Fitting a nanobody to ribosomal protein L14e

A protein surface that mixes exposed strand backbone, aliphatic side chains and charged groups poses a problem of balance: a binder must cover the nonpolar parts while giving a partner to the polar groups it takes out of water. The 50S ribosomal protein L14e of Peptoniphilus presented such a surface to a 124-residue nanobody. All structures and outcomes described here were computational predictions, and none was checked by experiment.

Target sequence: MEKTTRLTLGQIVKATRGRDEGKVFVIKEIVDDKMVKIVDGKTRKLEKPKLKKVSHLIISKEKIDLEEVTSDKNLRQRLKETEVFRG

Starting nanobody: EVQVVESGGGLVQPGGSLRLSCAASGFSSSFTIVMVAWYRQAPGNQHERVAIIQMRGRIDYRDSVKGRFTISRDNAKNTGYLQMNSLKSEDTAVYYCATAYRSPSGPKEYEFYWGQGTQVTVSS

Predicted structure:
Amino acid sequence: MEKTTRLTLGQIVKATRGRDEGKVFVIKEIVDDKMVKIVDGKTRKLEKPKLKKVSHLIISKEKIDLEEVTSDKNLRQRLKETEVFRG
Amino acid sequence: EVQVVESGGGLVQPGGSLRLSCAASGFSSSFTIVMVAWYRQAPGNQHERVAIIQMRGRIDYRDSVKGRFTISRDNAKNTGYLQMNSLKSEDTAVYYCATAYRSPSGPKEYEFYWGQGTQVTVSS
């Protein structure tokens, strides 16, 4: 049985488990098929990304260009401006 | 379009060895492998990961196979491998390869594929 999944650095995601549940992040690093590291510039800062299971994330098709992110503050502003997961 | 195909399974006696291979087929074979993992599933059980080479190159093994199994990859052939030595009856399962390739759609995009599986049977 063949399965296909696509992941991209900078994808905007929403956590569905744990202390981060309901909060929005971006994928900063892809570790393997099951694990990524996420940041939001607030509770999960750029220098200390959090390891999360892909299955505990809602992954959107929208992304932030991480090379243009200059600071935690800049990341927070970019996430605030996104329309993904606004509800 | 891209298919990942496992091979090298078969029937082997306890203590024997098998080498599994995992290769892409089709016109997308120009992708570069960046992650390879081997899973197995015995009847009635859930899939369990037995070995992985992560994207940054770290290798991890399930405790029950450490010292007996060796995962590797050949980037020139875009192929992953699992060398299985000292096989035991509890290693009997269908073995699946999961791979990641860098997408031709752009940098920083990665596509993940599972193969169809190859049967490994360890029986006297």
């Amino acid at each position: 049985m063949e399965k296909t999944t696509r992941l991209t650095l900078g994808q905007i995601v929403k956590a569905t488990r744990g202390r981060d549940e309901g909060k929005v992040f971006v994928i900063k690093e892809i570790v393997d098929d099951k694990m990524v590291k996420i940041v939001d510039g607030k509770t999960r800062k750029l220098e200390k990304p959090k390891l999360k299971k892909v299955s505990h994330l809602i992954i959107s098709k929208e992304k932030i260009d991480l090379e243009e992110v200059t600071s935690d503050k800049n990341l927070r502003q970019r996430l605030k401006e996104t329309e993904v997961f606004r509800g | 379009e891209v298919q990942v195909v496992e091979s090298g399974g078969g029937l082997v006696q306890p203590g024997g060895s098998l080498r599994l291979s995992c290769a892409a087929s089709g016109f997308s074979s120009s992708f570069t492998i960046v992650m390879v993992a081997w899973y197995r599933q015995a009847p009635g059980n859930q899939h369990e990961r037995v070995a992985i080479i992560q994207m940054r190159g770290r290798i991890d093994y399930r405790d029950s196979v450490k010292g007996r199994f060796t995962i590797s990859r050949d980037n020139a052939k875009n192929t992953g491998y699992l060398q299985m030595n000292s096989l035991k009856s509890e290693d009997t399962a269908v073995y699946y390869c999961a791979t990641a390739y860098r997408s031709p759609s752009g940098p920083k995009e990665y596509e993940f594929y599972w193969g169809q599986g190859t049967q490994v049977t360890v029986s006297s």

Residues were numbered sequentially along each chain, without an antibody numbering scheme. In the starting model, the binder's CDR3 formed backbone hydrogen bonds with target T5, L7 and L9, while CDR1, CDR2 and part of the framework met the acid-rich target segment from E29 to K34. Each variant was compared with the parent sequence, meaning the best design up to that step.

In step 1, the edit Q54N shortened a CDR2 glutamine that hydrogen-bonded to target D32. The calculation disfavored it, and the parent sequence was kept. No reliable bound structure emerged, but asparagine carries the same amide on a chain one methylene shorter, so it may have failed to reach the carboxylate.

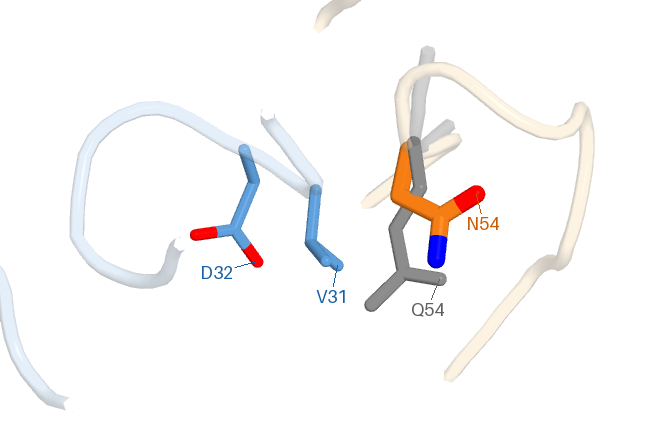
Binder edit Q54N near target V31 and D32, with the old side chain in gray, the new one in orange and target residues in blue. In every panel, a dashed line is a polar contact in that particular model; a bond that most other predictions lack is treated as absent in the text.

Step 2 introduced T32I in CDR1, where the threonine made no lasting contact with the target. Predicted affinity was essentially unchanged, and the edit was not retained. The isoleucine likewise found no steady partner on the target.

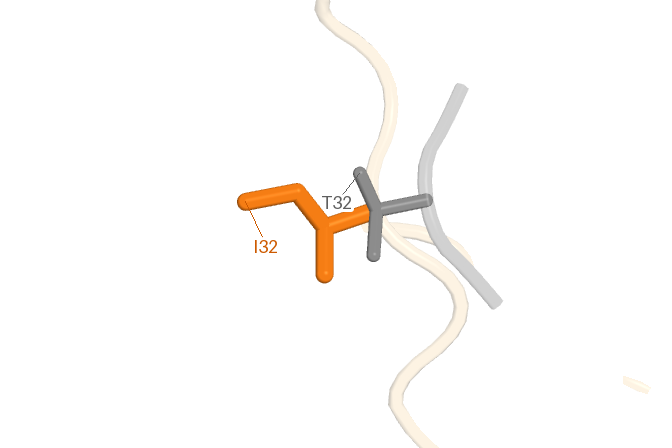
Binder edit T32I, with no target residue close enough to draw.

Step 3 combined Q54N with F112P. Besides the glutamine bonded to target D32, this replaced a CDR3 phenylalanine that lay against target T5, L7, D32 and D33 and shared a backbone hydrogen bond with T5. The variant was expected to be a much weaker binder and was dropped. It could not be placed with confidence. Proline lacks both an aromatic ring and a backbone NH, which plausibly added to the cost of Q54N.

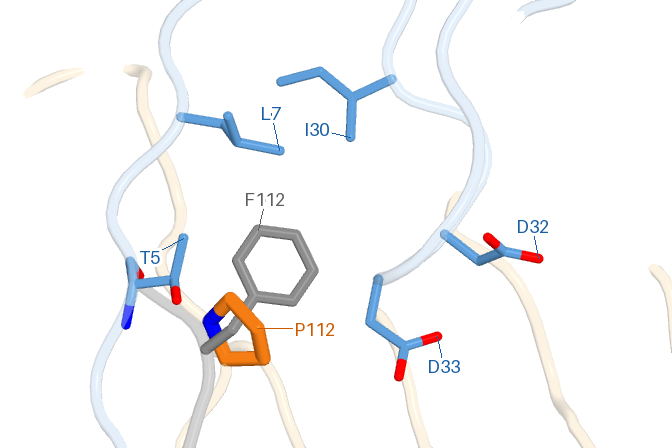
Binder edit F112P, overlaid on the parent pose, with target T5, L7, I30, D32 and D33.

In step 4, F112Y added a hydroxyl to that same ring between target T5, L7, D32 and D33. It was strongly disfavored by the calculation and was set aside. The binding geometry was uncertain, though one reasonable inference was that the site had no room or partner for the hydroxyl.

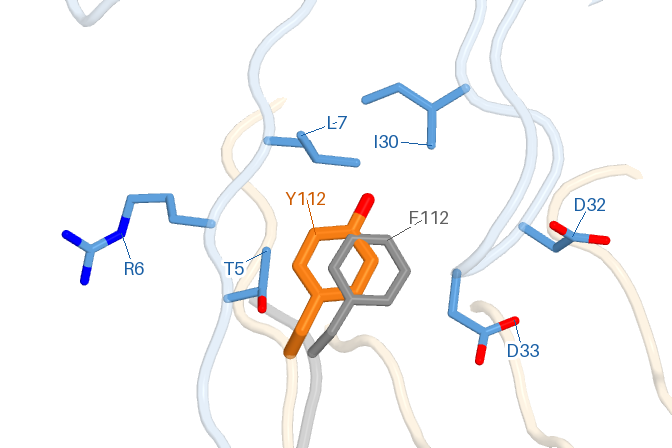
Binder edit F112Y, overlaid on the parent pose, with target T5, R6, L7, I30, D32 and D33.

Step 5 made the edit E111L in CDR3, where glutamate both rested against target R6 and formed a salt bridge with it. The edit was expected to enhance affinity, and it entered the parent sequence. Leucine still touched R6, although the salt bridge was gone and binder K108 also lost its packing and salt bridge with target E67. Exposed ion pairs often gain little over hydration, so a nonpolar contact along the arginine side chain may have been worth more.

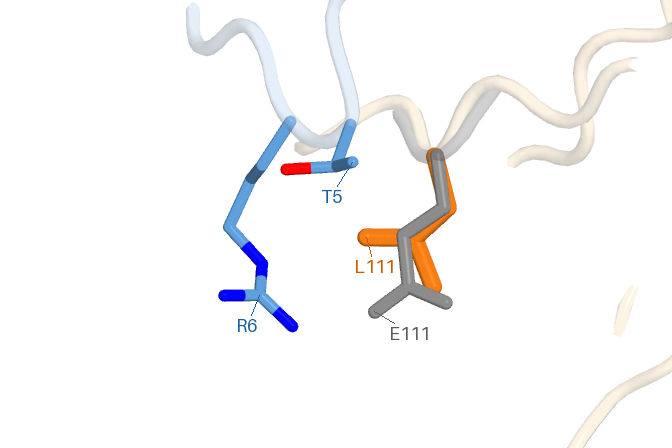
Binder edit E111L beside target T5 and R6.

Step 6 applied T32I to the new parent sequence, in which the threonine still had no stable target contact. This time the calculation disfavored it heavily, and it was discarded. Isoleucine made no steady contact either, so the contacts did not explain the difference from step 2.

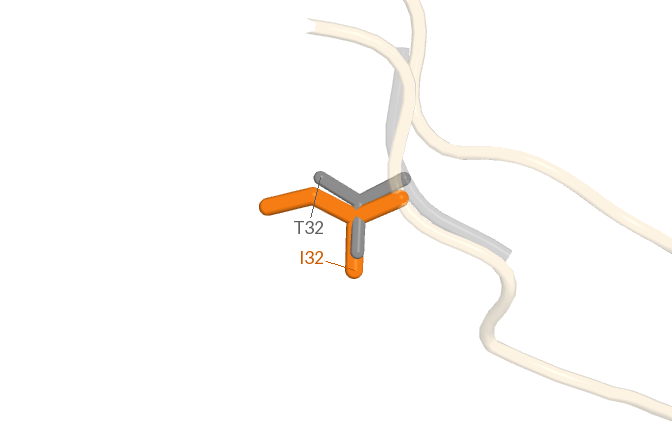
Binder edit T32I, with no target residue within drawing range.

In step 7, F112S put a small polar residue in place of the ring, which now packed against target T5, L7 and D33. A large reduction in affinity was expected, so phenylalanine stayed. The model offered no dependable arrangement of the complex; serine presumably left most of the ring's space unfilled.

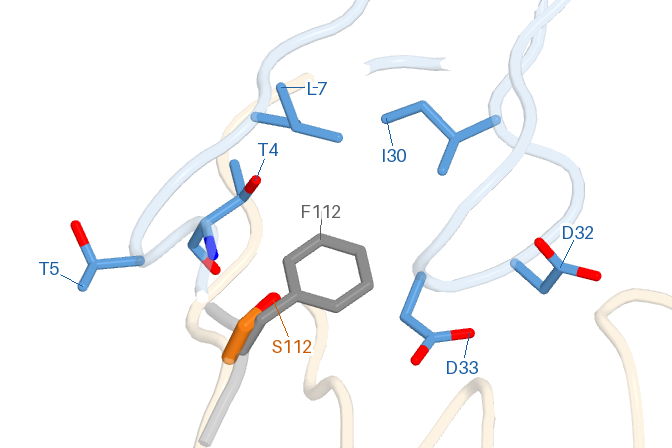
Binder edit F112S, overlaid on the parent pose, with target T4, T5, L7, I30, D32 and D33.

Step 8 tested K108Y in CDR3, where the lysine by then touched only target L9. The calculation was indifferent, and lysine remained. Tyrosine packed against target L9 and E67, with a backbone hydrogen bond to L9 and a hydrogen bond to E67. The added contacts may have been offset by the cost of taking polar groups out of water.

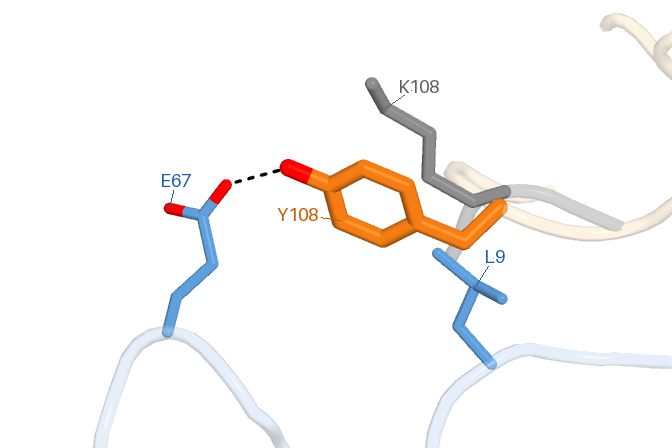
Binder edit K108Y beside target L9 and E67.

Step 9 returned to Q54N, now alongside L111, with the glutamine still hydrogen-bonded to target D32. The result was expected to be a far weaker binder and was not kept. Once again no bound structure could be trusted, consistent with a need for the longer reach of glutamine.

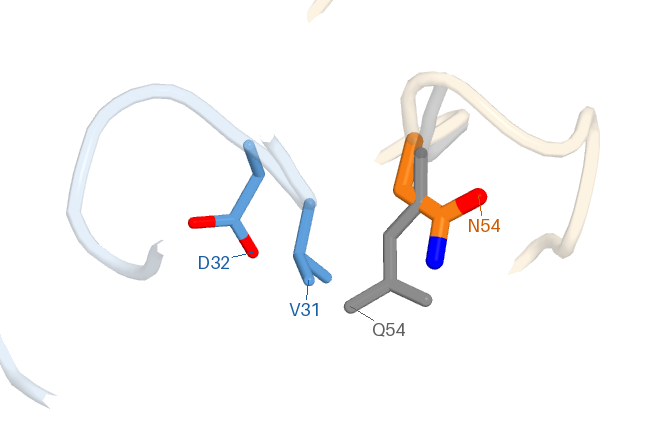
Binder edit Q54N beside target V31 and D32.

Step 10 paired P107N with F112T. The proline had rested on target T8, and the phenylalanine on target T5, L7 and D33. Together the edits were strongly disfavored by the calculation, and neither was retained. The variant had no well-defined placement. Loss of the ring was a likely cause, given the earlier steps, but the effect of P107N was not isolated.

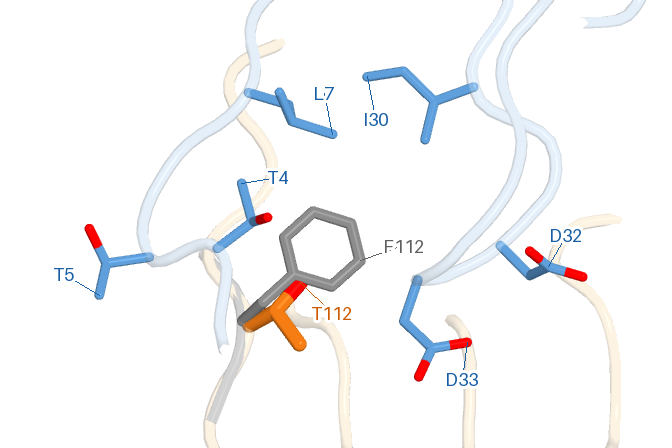
Binder edit F112T, overlaid on the parent pose, with target T4, T5, L7, I30, D32 and D33.

Step 11 paired G106N with K108F. The glycine had no regular partner on the target, while the lysine lay against target L9. The calculation favored this variant, and both edits joined the parent sequence. Binder N106 made no steady contact, whereas F108 packed against target L9 and E67 and formed a backbone hydrogen bond with L9. A ring without tyrosine's hydroxyl might have covered this patch at lower cost, but replacing glycine could also have restrained the loop, so neither edit could be credited alone.

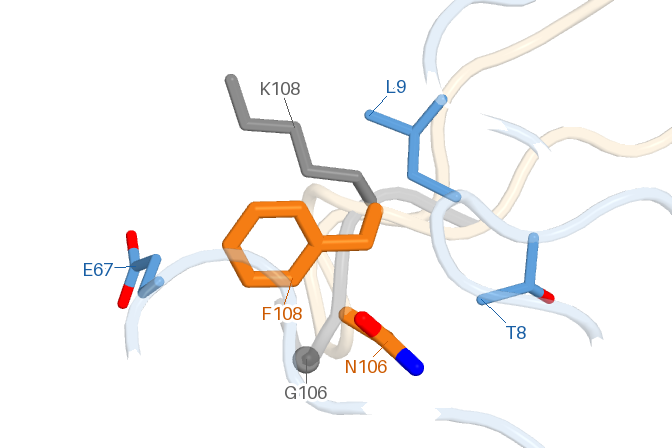
Binder edits K108F and G106N with target T8, L9 and E67.

In step 12, Y113F removed the hydroxyl from a CDR3 tyrosine that leaned on target T4. Affinity was expected to stay about level, and tyrosine was kept. The phenylalanine had no persistent target contact, while binder Y110 gained one with target L9. The hydroxyl therefore seemed dispensable.

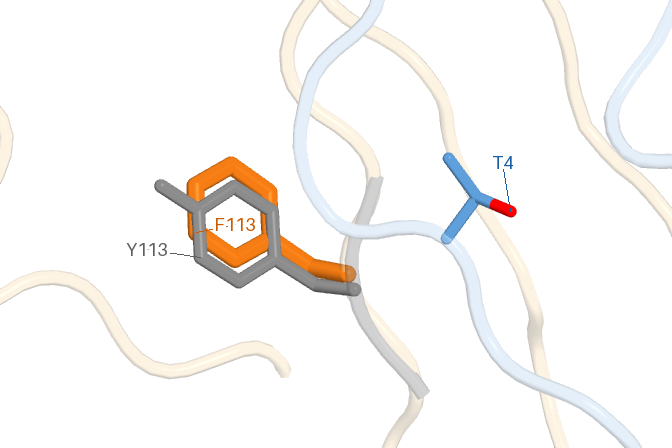
Binder edit Y113F beside target T4.

Step 13 introduced Y110E in CDR3, where tyrosine covered target I30 and made a backbone hydrogen bond with target L7. The edit was expected to reduce affinity sharply and was dropped. No convincing complex was obtained. Glutamate would have brought a charge to an aliphatic patch while withdrawing its aromatic cover, a probable source of the penalty.

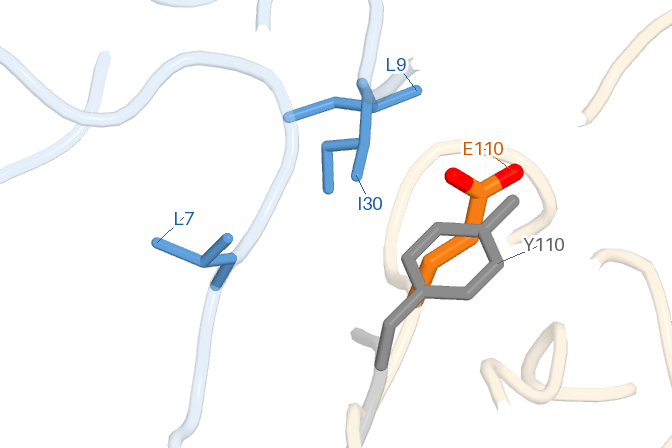
Binder edit Y110E with target L7, L9 and I30.

Step 14 made the edit Y113L at the tyrosine next to target T4. It was disfavored by the calculation, leaving the parent sequence as it was. Leucine kept the T4 contact, and binder L111 also reached that residue. However, binder H47 parted from target M1, binder E109 no longer packed against target R6, and binder R49 lost its salt bridge to target D33. These scattered losses suggested a shift in how the nanobody sat.

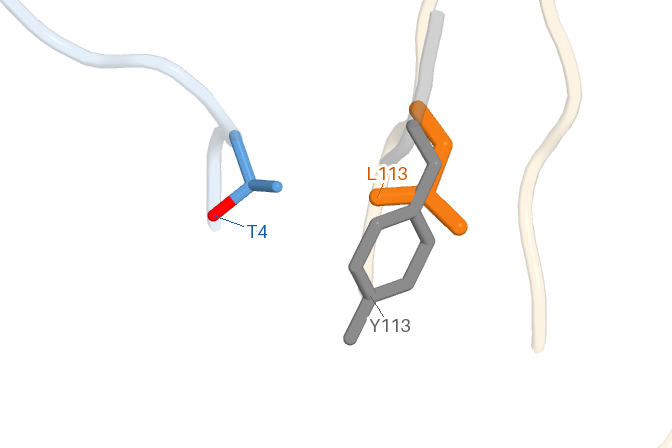
Binder edit Y113L beside target T4.

In step 15, F112H substituted an imidazole for the phenyl ring lodged by target T5, L7 and D33. A much weaker binder was expected, and the edit was discarded. Its placement was unresolved, but histidine is smaller and more polar than phenylalanine, so aromatic character alone appeared insufficient.

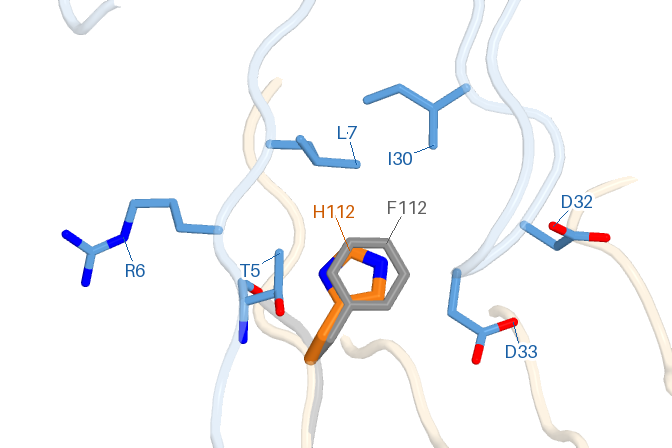
Binder edit F112H, overlaid on the parent pose, with target T5, R6, L7, I30, D32 and D33.

Step 16 combined Y110W and Y113I, replacing the tyrosines that touched target I30 and T4, respectively. The pair was expected to reduce affinity and was not carried forward. Tryptophan preserved the I30 contact and the backbone bond to target L7, while isoleucine only grazed T4. Elsewhere, binder M55 gained contact with target D32, and binder E109 with target T8. Losing the ring at binder position 113 may have mattered, as in step 14, but the two edits were not separated.

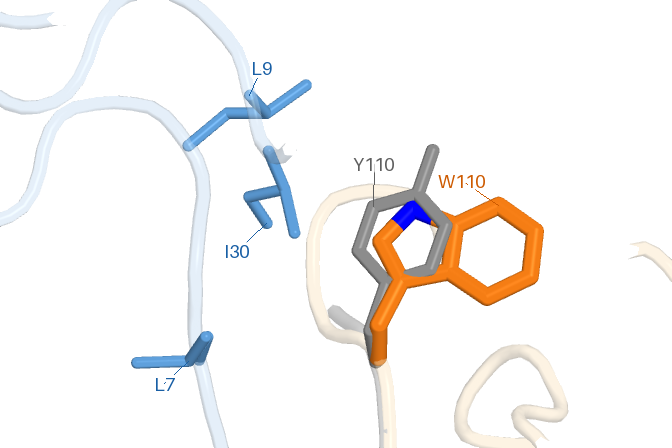
Binder edit Y110W with target L7, L9 and I30.

Step 17 introduced M55F in CDR2, where methionine packed against target I30 and V31 and formed a backbone hydrogen bond with V31. The variant was expected to be a stronger binder and became the parent sequence. Phenylalanine kept those interactions and extended to target D32. Binder Y110 gained contact with target L9 and binder F112 with target R6, while binder Y96 lost contact with target M1. The broad, rigid ring probably covered the strand better than a flexible thioether chain.

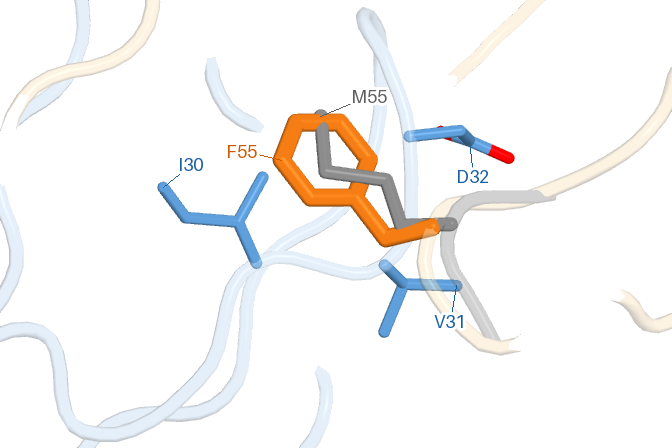
Binder edit M55F with target I30, V31 and D32.

The best design overall thus carried M55F, G106N, K108F and E111L, and the calculation favored it over the start by a wide margin.

Final nanobody: EVQVVESGGGLVQPGGSLRLSCAASGFSSSFTIVMVAWYRQAPGNQHERVAIIQFRGRIDYRDSVKGRFTISRDNAKNTGYLQMNSLKSEDTAVYYCATAYRSPSNPFEYLFYWGQGTQVTVSS

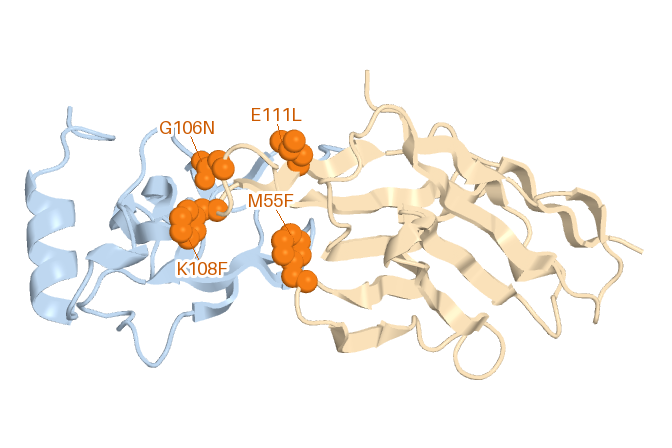
The whole final complex, with the target in pale blue, the binder in pale orange and side chains that differ from the start as orange spheres.

Taken together, the predictions favored a binder whose CDR3 paired its backbone with target L9, L7 and T5 through aromatic residues at positions 108, 110 and 112. Binder position 112 called for phenylalanine over every alternative tried, and position 110 for a ring over target I30. Leucine was preferred to glutamate at binder position 111, despite the neighboring target R6, while F108 was favored in the company of N106. An aromatic residue also seemed preferable at binder position 113, although it was not among the contacts of the final model.

Along the acidic segment, the favored design placed binder F55 over target I30 and V31 and kept the full length of binder Q54 for target D32. Binder R49, R56 and Y39 supplied further polar partners for the carboxylates, and M35 and I52 added packing, though none of these five was varied. The changes to avoid, according to the predictions, were a shorter amide at binder position 54, a negative charge at 110, a smaller or more polar residue at 112, and probably an aliphatic one at 113. T32I, neutral in one parent sequence and very costly in another, was also best left out.